# Minibinder interactions with an actinomycete ABM domain

A binder at this largely helical site faces a mixed surface. Aromatic and aliphatic side chains lie among acidic groups and glutamines, while glycines leave stretches of backbone exposed. The chemical problem is to cover the nonpolar parts without stranding the polar ones.

The target is an ABM domain-containing protein from an Actinomycetes bacterium: MSEPIVFISHHRVKPGKAEELKPLIAEIWSAMKTEKPRTLMNLAYVNEEGTEVAFMHAFADIEAMQLHWQGADERAQQAYEYIEPIRFEIYGAAGEQIVGGMRAEAAGGGATLTLWSEFVGGFLRLAPG

The starting minibinder has 63 residues: MSEAEKKKEEKEKKILELMEEVKKNPGDEELRDKLREAFYDLYGFPPPLLPYIEKKAREEQKR

Folding the sequences together gives this model.
Amino acid sequence: MSEPIVFISHHRVKPGKAEELKPLIAEIWSAMKTEKPRTLMNLAYVNEEGTEVAFMHAFADIEAMQLHWQGADERAQQAYEYIEPIRFEIYGAAGEQIVGGMRAEAAGGGATLTLWSEFVGGFLRLAPG
Amino acid sequence: MSEAEKKKEEKEKKILELMEEVKKNPGDEELRDKLREAFYDLYGFPPPLLPYIEKKAREEQKR
């Protein structure tokens, strides 16, 4: 089994914006189901207080992740009316280009990047075993 | 340091410089496009946080 790559981003929801954010994200995420066929997980959750949103993505390899990142700036254009970046996490070996680019962006945007690069074990299951 | 590593570092430095210029001039489309092109050349994807960085800088200039 290939080691999967997981990306999780955490954003602060601007005060009073959670109810507007939810349908926007639902629409964008729904469109990606057909536009990004190699993305294995594409989830968004708002915390109990409505003050943070987590975006969660999983990929089988670097190429799938790179394809997902195409067009990301255009998708983000609308969302950044409602959210601000806090921290990003990359789990697995995402490669120099993705890691380097996310490092530069986190620094430019005032967010942090944490790398969880050593696989210890586990699995990603697409269907019940 | 190899010649390839020196070129990579120069490109990284240029991207950081362009980011600072974008923050100073958040409405400059030519500068944004230069940053997007340089970023894509080195990293292979468009910079997803660029819209936030521009928006933040624009908001700070209105104060």

All structures and outcomes here come from computation, and none has been measured. Substitutions are always in the binder. Each design is built on and compared with the incumbent, the best sequence so far, which stays in place unless a replacement is stated.

## The central loop and flanking helices

The first design combines L49P, P51H and I53T. Loop residue L49 rests against target P85, F88 and E105, and its backbone hydrogen-bonds to E105. In helix 3, P51 meets target D73 and Q77, and I53 meets G108 and G109. Predicted affinity decreases sharply, and the binder cannot be placed reliably. Proline lacks a backbone NH, so L49P may remove the hydrogen bond, though any of the three could be responsible.

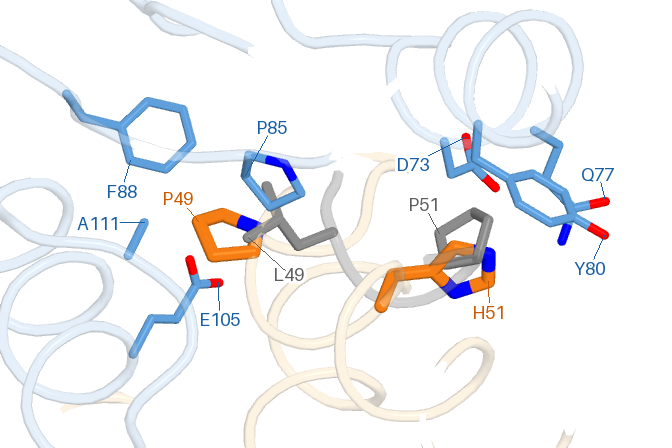
L49P and P51H near target D73, Q77, F88 and E105, with old side chains gray, new ones orange and target residues blue. These views use one predicted model apiece and draw its polar contacts as dashes; the text counts only contacts that most of the models share.

Next come K23R, Y40R and P47A. K23 in helix 1 hydrogen-bonds to the target G108 backbone, Y40 in helix 2 bonds to target Q70, and loop residue P47 leans on target E105. This is a far poorer predicted binder. R23 keeps its bond, but R40 and A47 only graze the target, the binder shifts, and F45 loses target I98. Removing proline may loosen the loop.

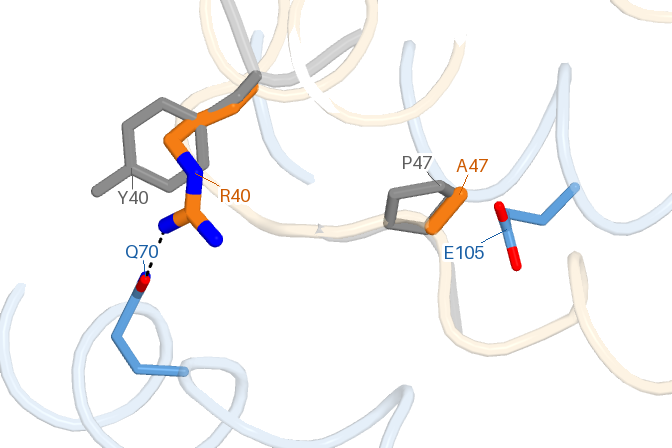
P47A and Y40R with target Q70 and E105.

K11Q, M19I and P51S alter a residue with no lasting target contact, one that brushes target A104 and G108, and the proline beside target D73 and Q77. The design outperforms in silico and becomes the incumbent. I19 settles against target A104, S51 hydrogen-bonds to D73 and Q77, and the backbones of binder L50 and S51 bond to D73. Serine's hydroxyl and freed NH plausibly suit an acid at the start of a helix, although its effect is not isolated. Binder R36 loses its salt bridge to D73, and Y40 and G44 their bonds to target Q70.

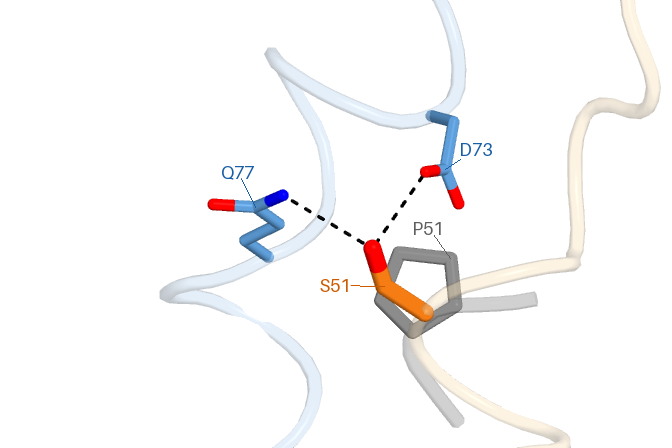
P51S with target D73 and Q77.

F45V and P47D change the loop where F45 lies against target W69, I98 and G101, and P47 against E105. The pair is predicted to weaken binding greatly, leaving no dependable model of the complex. Valine probably underfills the nonpolar patch, and aspartate may repel target E105.

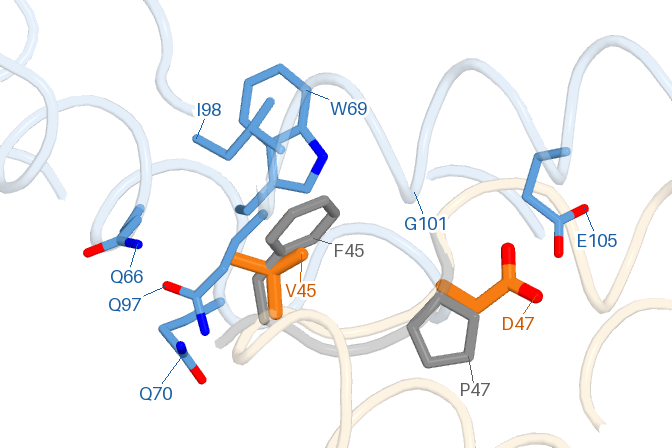
F45V and P47D near target W69, I98, G101 and E105.

Another design carries P48Y, Y52S and I53K. P48 touches target E105, Y52 spans target Y80, E84, P85 and G109, and I53 touches G108. It underperforms badly in silico. In a different binding arrangement, Y48 reaches target F88, E105, A106 and A111, while S52 and K53 make only glancing contact. Losing the broad ring at 52 may contribute, so this says little about Y48 alone.

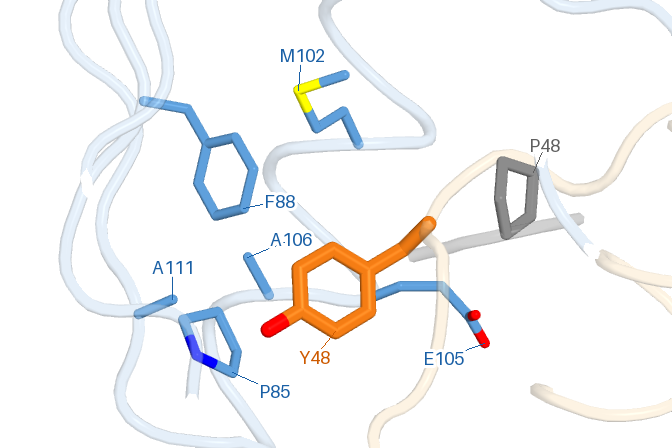
P48Y near target F88, E105, A106 and A111, with the earlier binder overlaid on the new pose.

## Aromatic contacts around target G101 and P85

Y43H and L49F are tested together. Y43 in helix 2 covers target Q97, G100 and G101, and L49 adjoins target F88 and E105. Predicted affinity decreases. H43 adds hydrogen bonds to the target backbone at Q97 and G101 but gives up packing against Q97, while F49 adds target M102. The contacts do not clearly explain the loss.

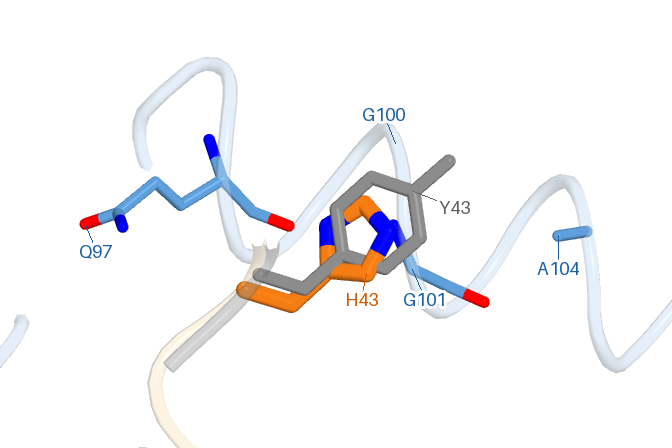
Y43H with target Q97, G100 and G101.

K23S and F39Y replace the lysine bonded to target G108 and the helix 2 ring over target G101 and E105. The result is a much poorer predicted binder. Y39 hydrogen-bonds to both target residues, but S23 loses contact, and binder I19 and P47 lose theirs. Serine is probably too short to reach G108, and the new hydroxyl may disturb neighboring packing.

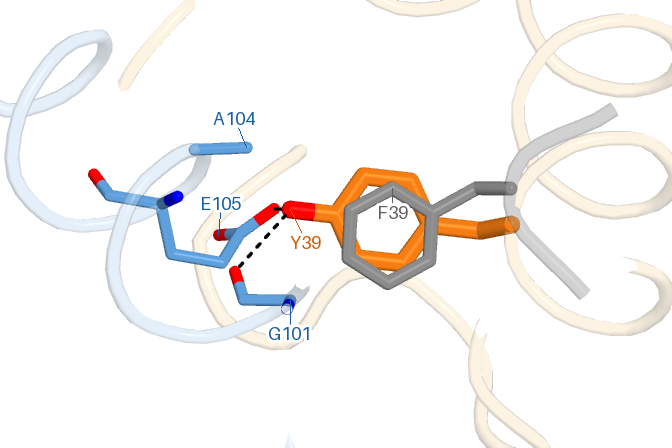
F39Y with target G101, A104 and E105.

F39Q changes that ring again, alongside Y52W at the tyrosine spanning target Y80, E84, P85 and G109. Predicted affinity falls steeply. W52 retains those partners and adds a hydrogen bond to the G109 backbone, whereas Q39 scarcely reaches target G101 and E105. Losing the flat, nonpolar face at 39 seems the likelier cause.

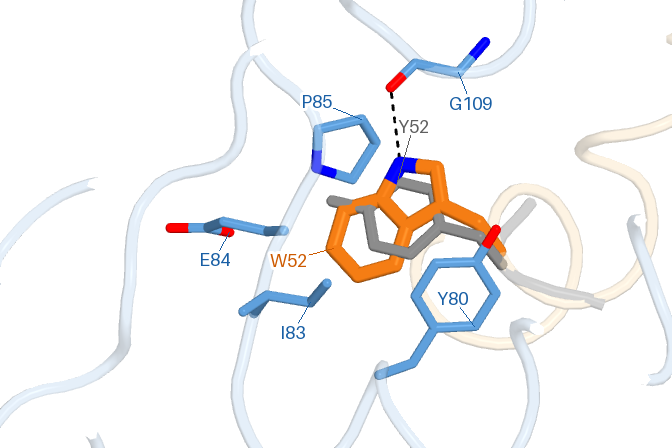
Y52W with target Y80, E84, P85 and G109.

## The nonpolar pocket and its rim

P48F and I53M replace the residues touching target E105 and G108, respectively. This design is a better predicted binder and takes over as incumbent. F48 extends to target W69, A72, F88 and M102, and its backbone hydrogen-bonds to target Y80 and E105. M53 stays against G108, while binder F45 gains target Q66 and M102. Filling the pocket is the likely benefit, although both substitutions are carried forward without separate tests.

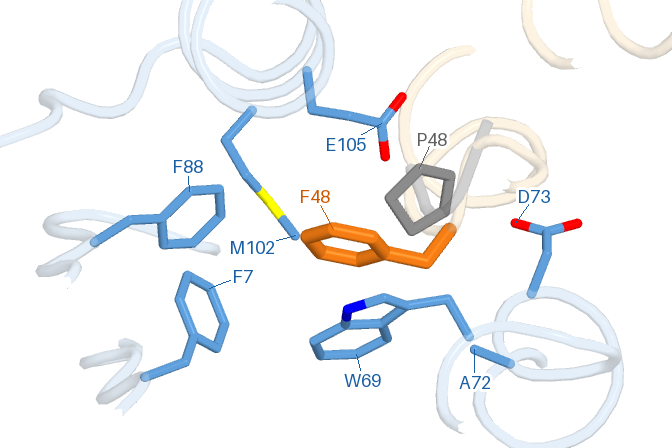
P48F with target W69, A72, F88, M102 and E105.

In the design with D41E, L42A and R63Q, only L42 starts with a steady target contact, a hydrogen bond from its backbone to Q97. Predicted affinity is essentially unchanged. A42 preserves that bond, E41 just brushes target Q97, and Q63 makes no lasting contact. These side chains apparently contribute little.

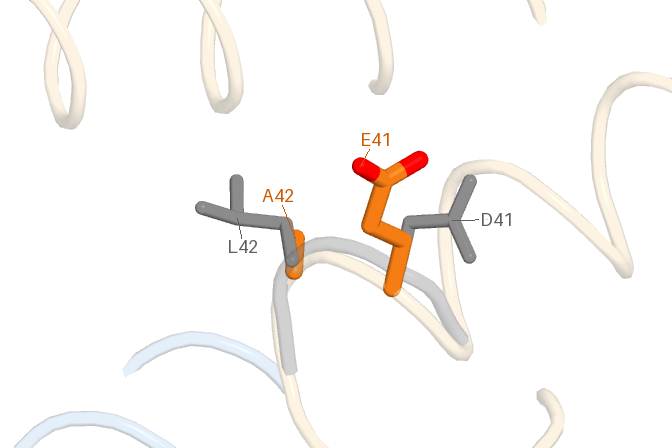
L42A and D41E, with no target residue close enough to draw.

Q11M, F48P and S51Y alter a noncontacting glutamine, the ring in the pocket, and the serine bonded to target D73 and Q77. The design performs about as well as the incumbent in silico. M11 remains off the target, P48 keeps only target A72 and E105, and Y51 lies against D73 and Q77 without hydrogen bonds. Binder L16 and I19 gain target A104, and R36 regains its salt bridge to D73. These gains and the new ring may offset the vacated pocket.

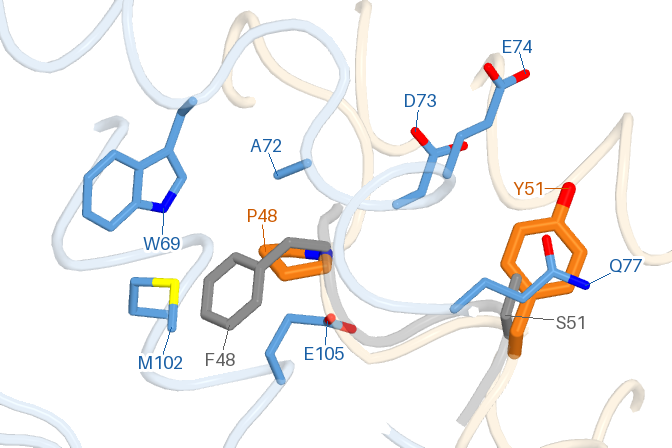
F48P and S51Y near target W69, A72, D73, Q77 and E105.

Y40F, L42K and Y52Q act on a ring now skimming target Q70, the residue whose backbone bonds to Q97, and the ring across Y80, E84, P85 and G109. The combination is predicted to weaken binding. F40 and K42 behave like their predecessors, but Q52 retains only target Y80 and P85, and binder K23 loses target G108. Reduced coverage at 52 is a plausible cause.

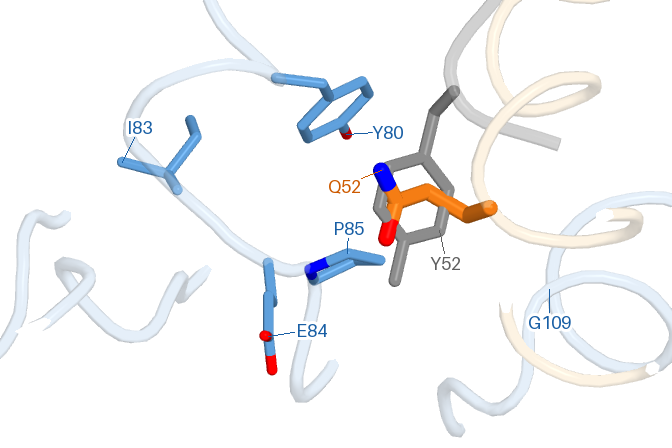
Y52Q with target Y80, E84, P85 and G109.

L42A and F48P return with K55L. Besides the residue bonded to target Q97 and the pocket ring, this replaces a helix 3 lysine that touches target Y80 and forms a salt bridge with E81, near the like-charged target K14. Predicted affinity decreases greatly. A42 keeps its bond, P48 touches only target W69 and E105, and L55 only Y80. Since an earlier design tolerates F48P, the lost salt bridge or the absence of a compensating Y51 may matter here.

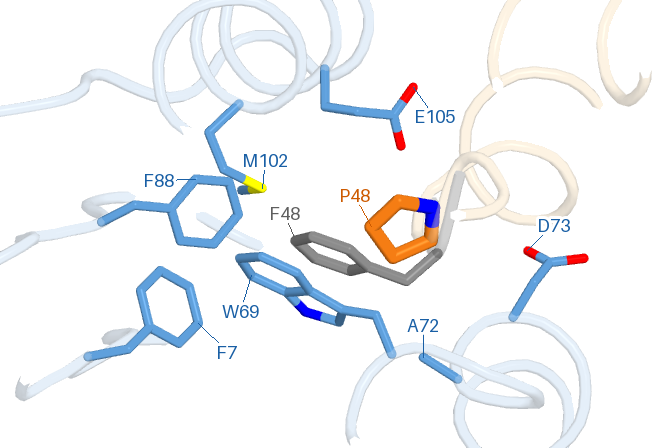
F48P with target W69, A72, F88, M102 and E105.

## Helix 3 and the edges of the site

L49F, Y52L and M53R change neighboring contacts: L49 with target Y80, P85, F88 and E105, Y52 with the surface around target P85, and M53 with target G108. The design underperforms by a wide margin in silico, and its position on the target is uncertain. Crowding at 49 and reduced coverage at 52 are possible causes, but cannot be separated from the added charge at 53.

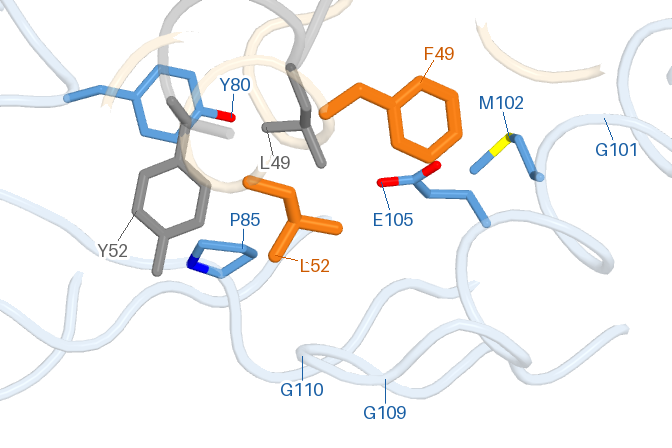
L49F and Y52L near target Y80, P85, E105 and G109.

L42W, K55L and K56Q replace the residue bonded through its backbone to target Q97 and the lysines paired with target E81 and E84. This is a poorer predicted binder. W42 retains the bond, L55 keeps only target Y80, and Q56 disengages. The lost salt bridges probably account for the decline, as this acidic edge suits positive charge.

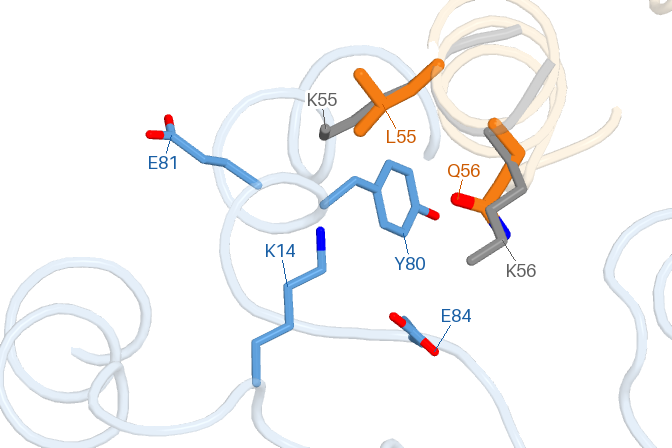
K55L and K56Q with target K14, Y80, E81 and E84.

K23L and Y43S remove the amine near the target G108 backbone and the ring over target Q97, G100 and G101. They are predicted to weaken binding severely, and no trustworthy placement emerges. Leucine's side chain cannot hydrogen-bond and serine covers little surface, so either could be responsible.

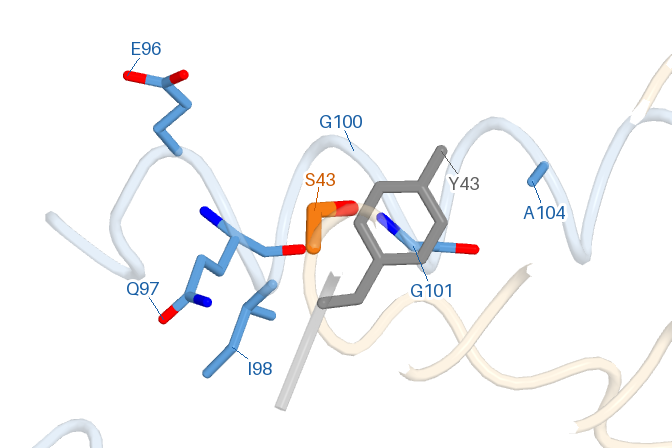
Y43S near target Q97, G100 and G101, with the variant overlaid on the earlier pose.

K8F, I15V and L42A change a helix 1 lysine salt-bridged to target E96, a residue without steady contact, and the residue bonded to target Q97. Predicted affinity increases, making this the incumbent. F8 lies against target E96 and Q97, V15 grazes A104, binder I19 regains A104, and A42 keeps its backbone bond. Ring packing may be worth more than an exposed salt bridge, but the three effects are not separated.

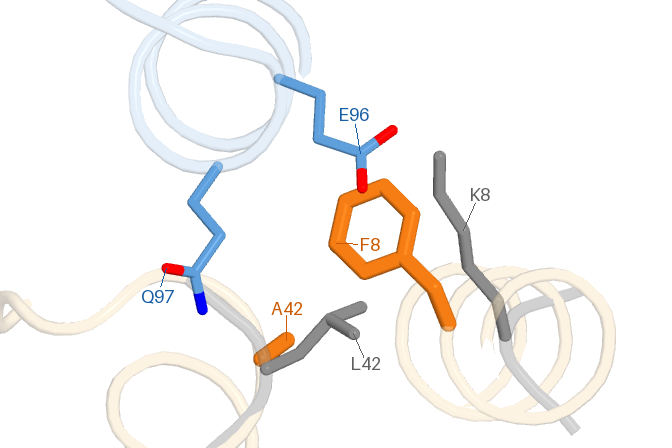
K8F and L42A with target E96 and Q97.

## The whole interface

The best design carries K8F, K11Q, I15V, M19I, L42A, P48F, P51S and I53M. It is a far better predicted binder than the start, with a confidently modelled interface.

Its sequence is: MSEAEKKFEEQEKKVLELIEEVKKNPGDEELRDKLREAFYDAYGFPPFLLSYMEKKAREEQKR

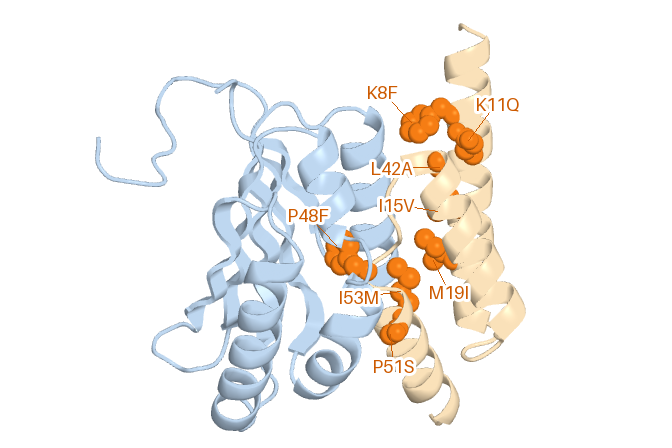
The final complex, with the target pale blue, the binder pale orange and side chains differing from the start as orange spheres.

The predictions favor a nonpolar binder loop, with F45, F48 and L49 covering target W69, I98, M102 and F88, although proline can serve at 48 in some combinations. Binder rings at 39, 43 and 52 suit the flat surfaces around target G101 and P85, and F8 and I19 extend the packing to target Q97 and A104. Position 42 bonds through its backbone and accepts alanine.

Around this core, the models favor polar partners: binder K23 for the target G108 backbone, S51 for target D73, and K55 and K56 for target E81 and E84. Because substitutions are tested in groups, the cautions are inferences. They are to avoid shrinking the rings at 39, 43, 45 and 52, placing proline or phenylalanine at 49, introducing acid near target E105, or removing the lysines at 23, 55 and 56.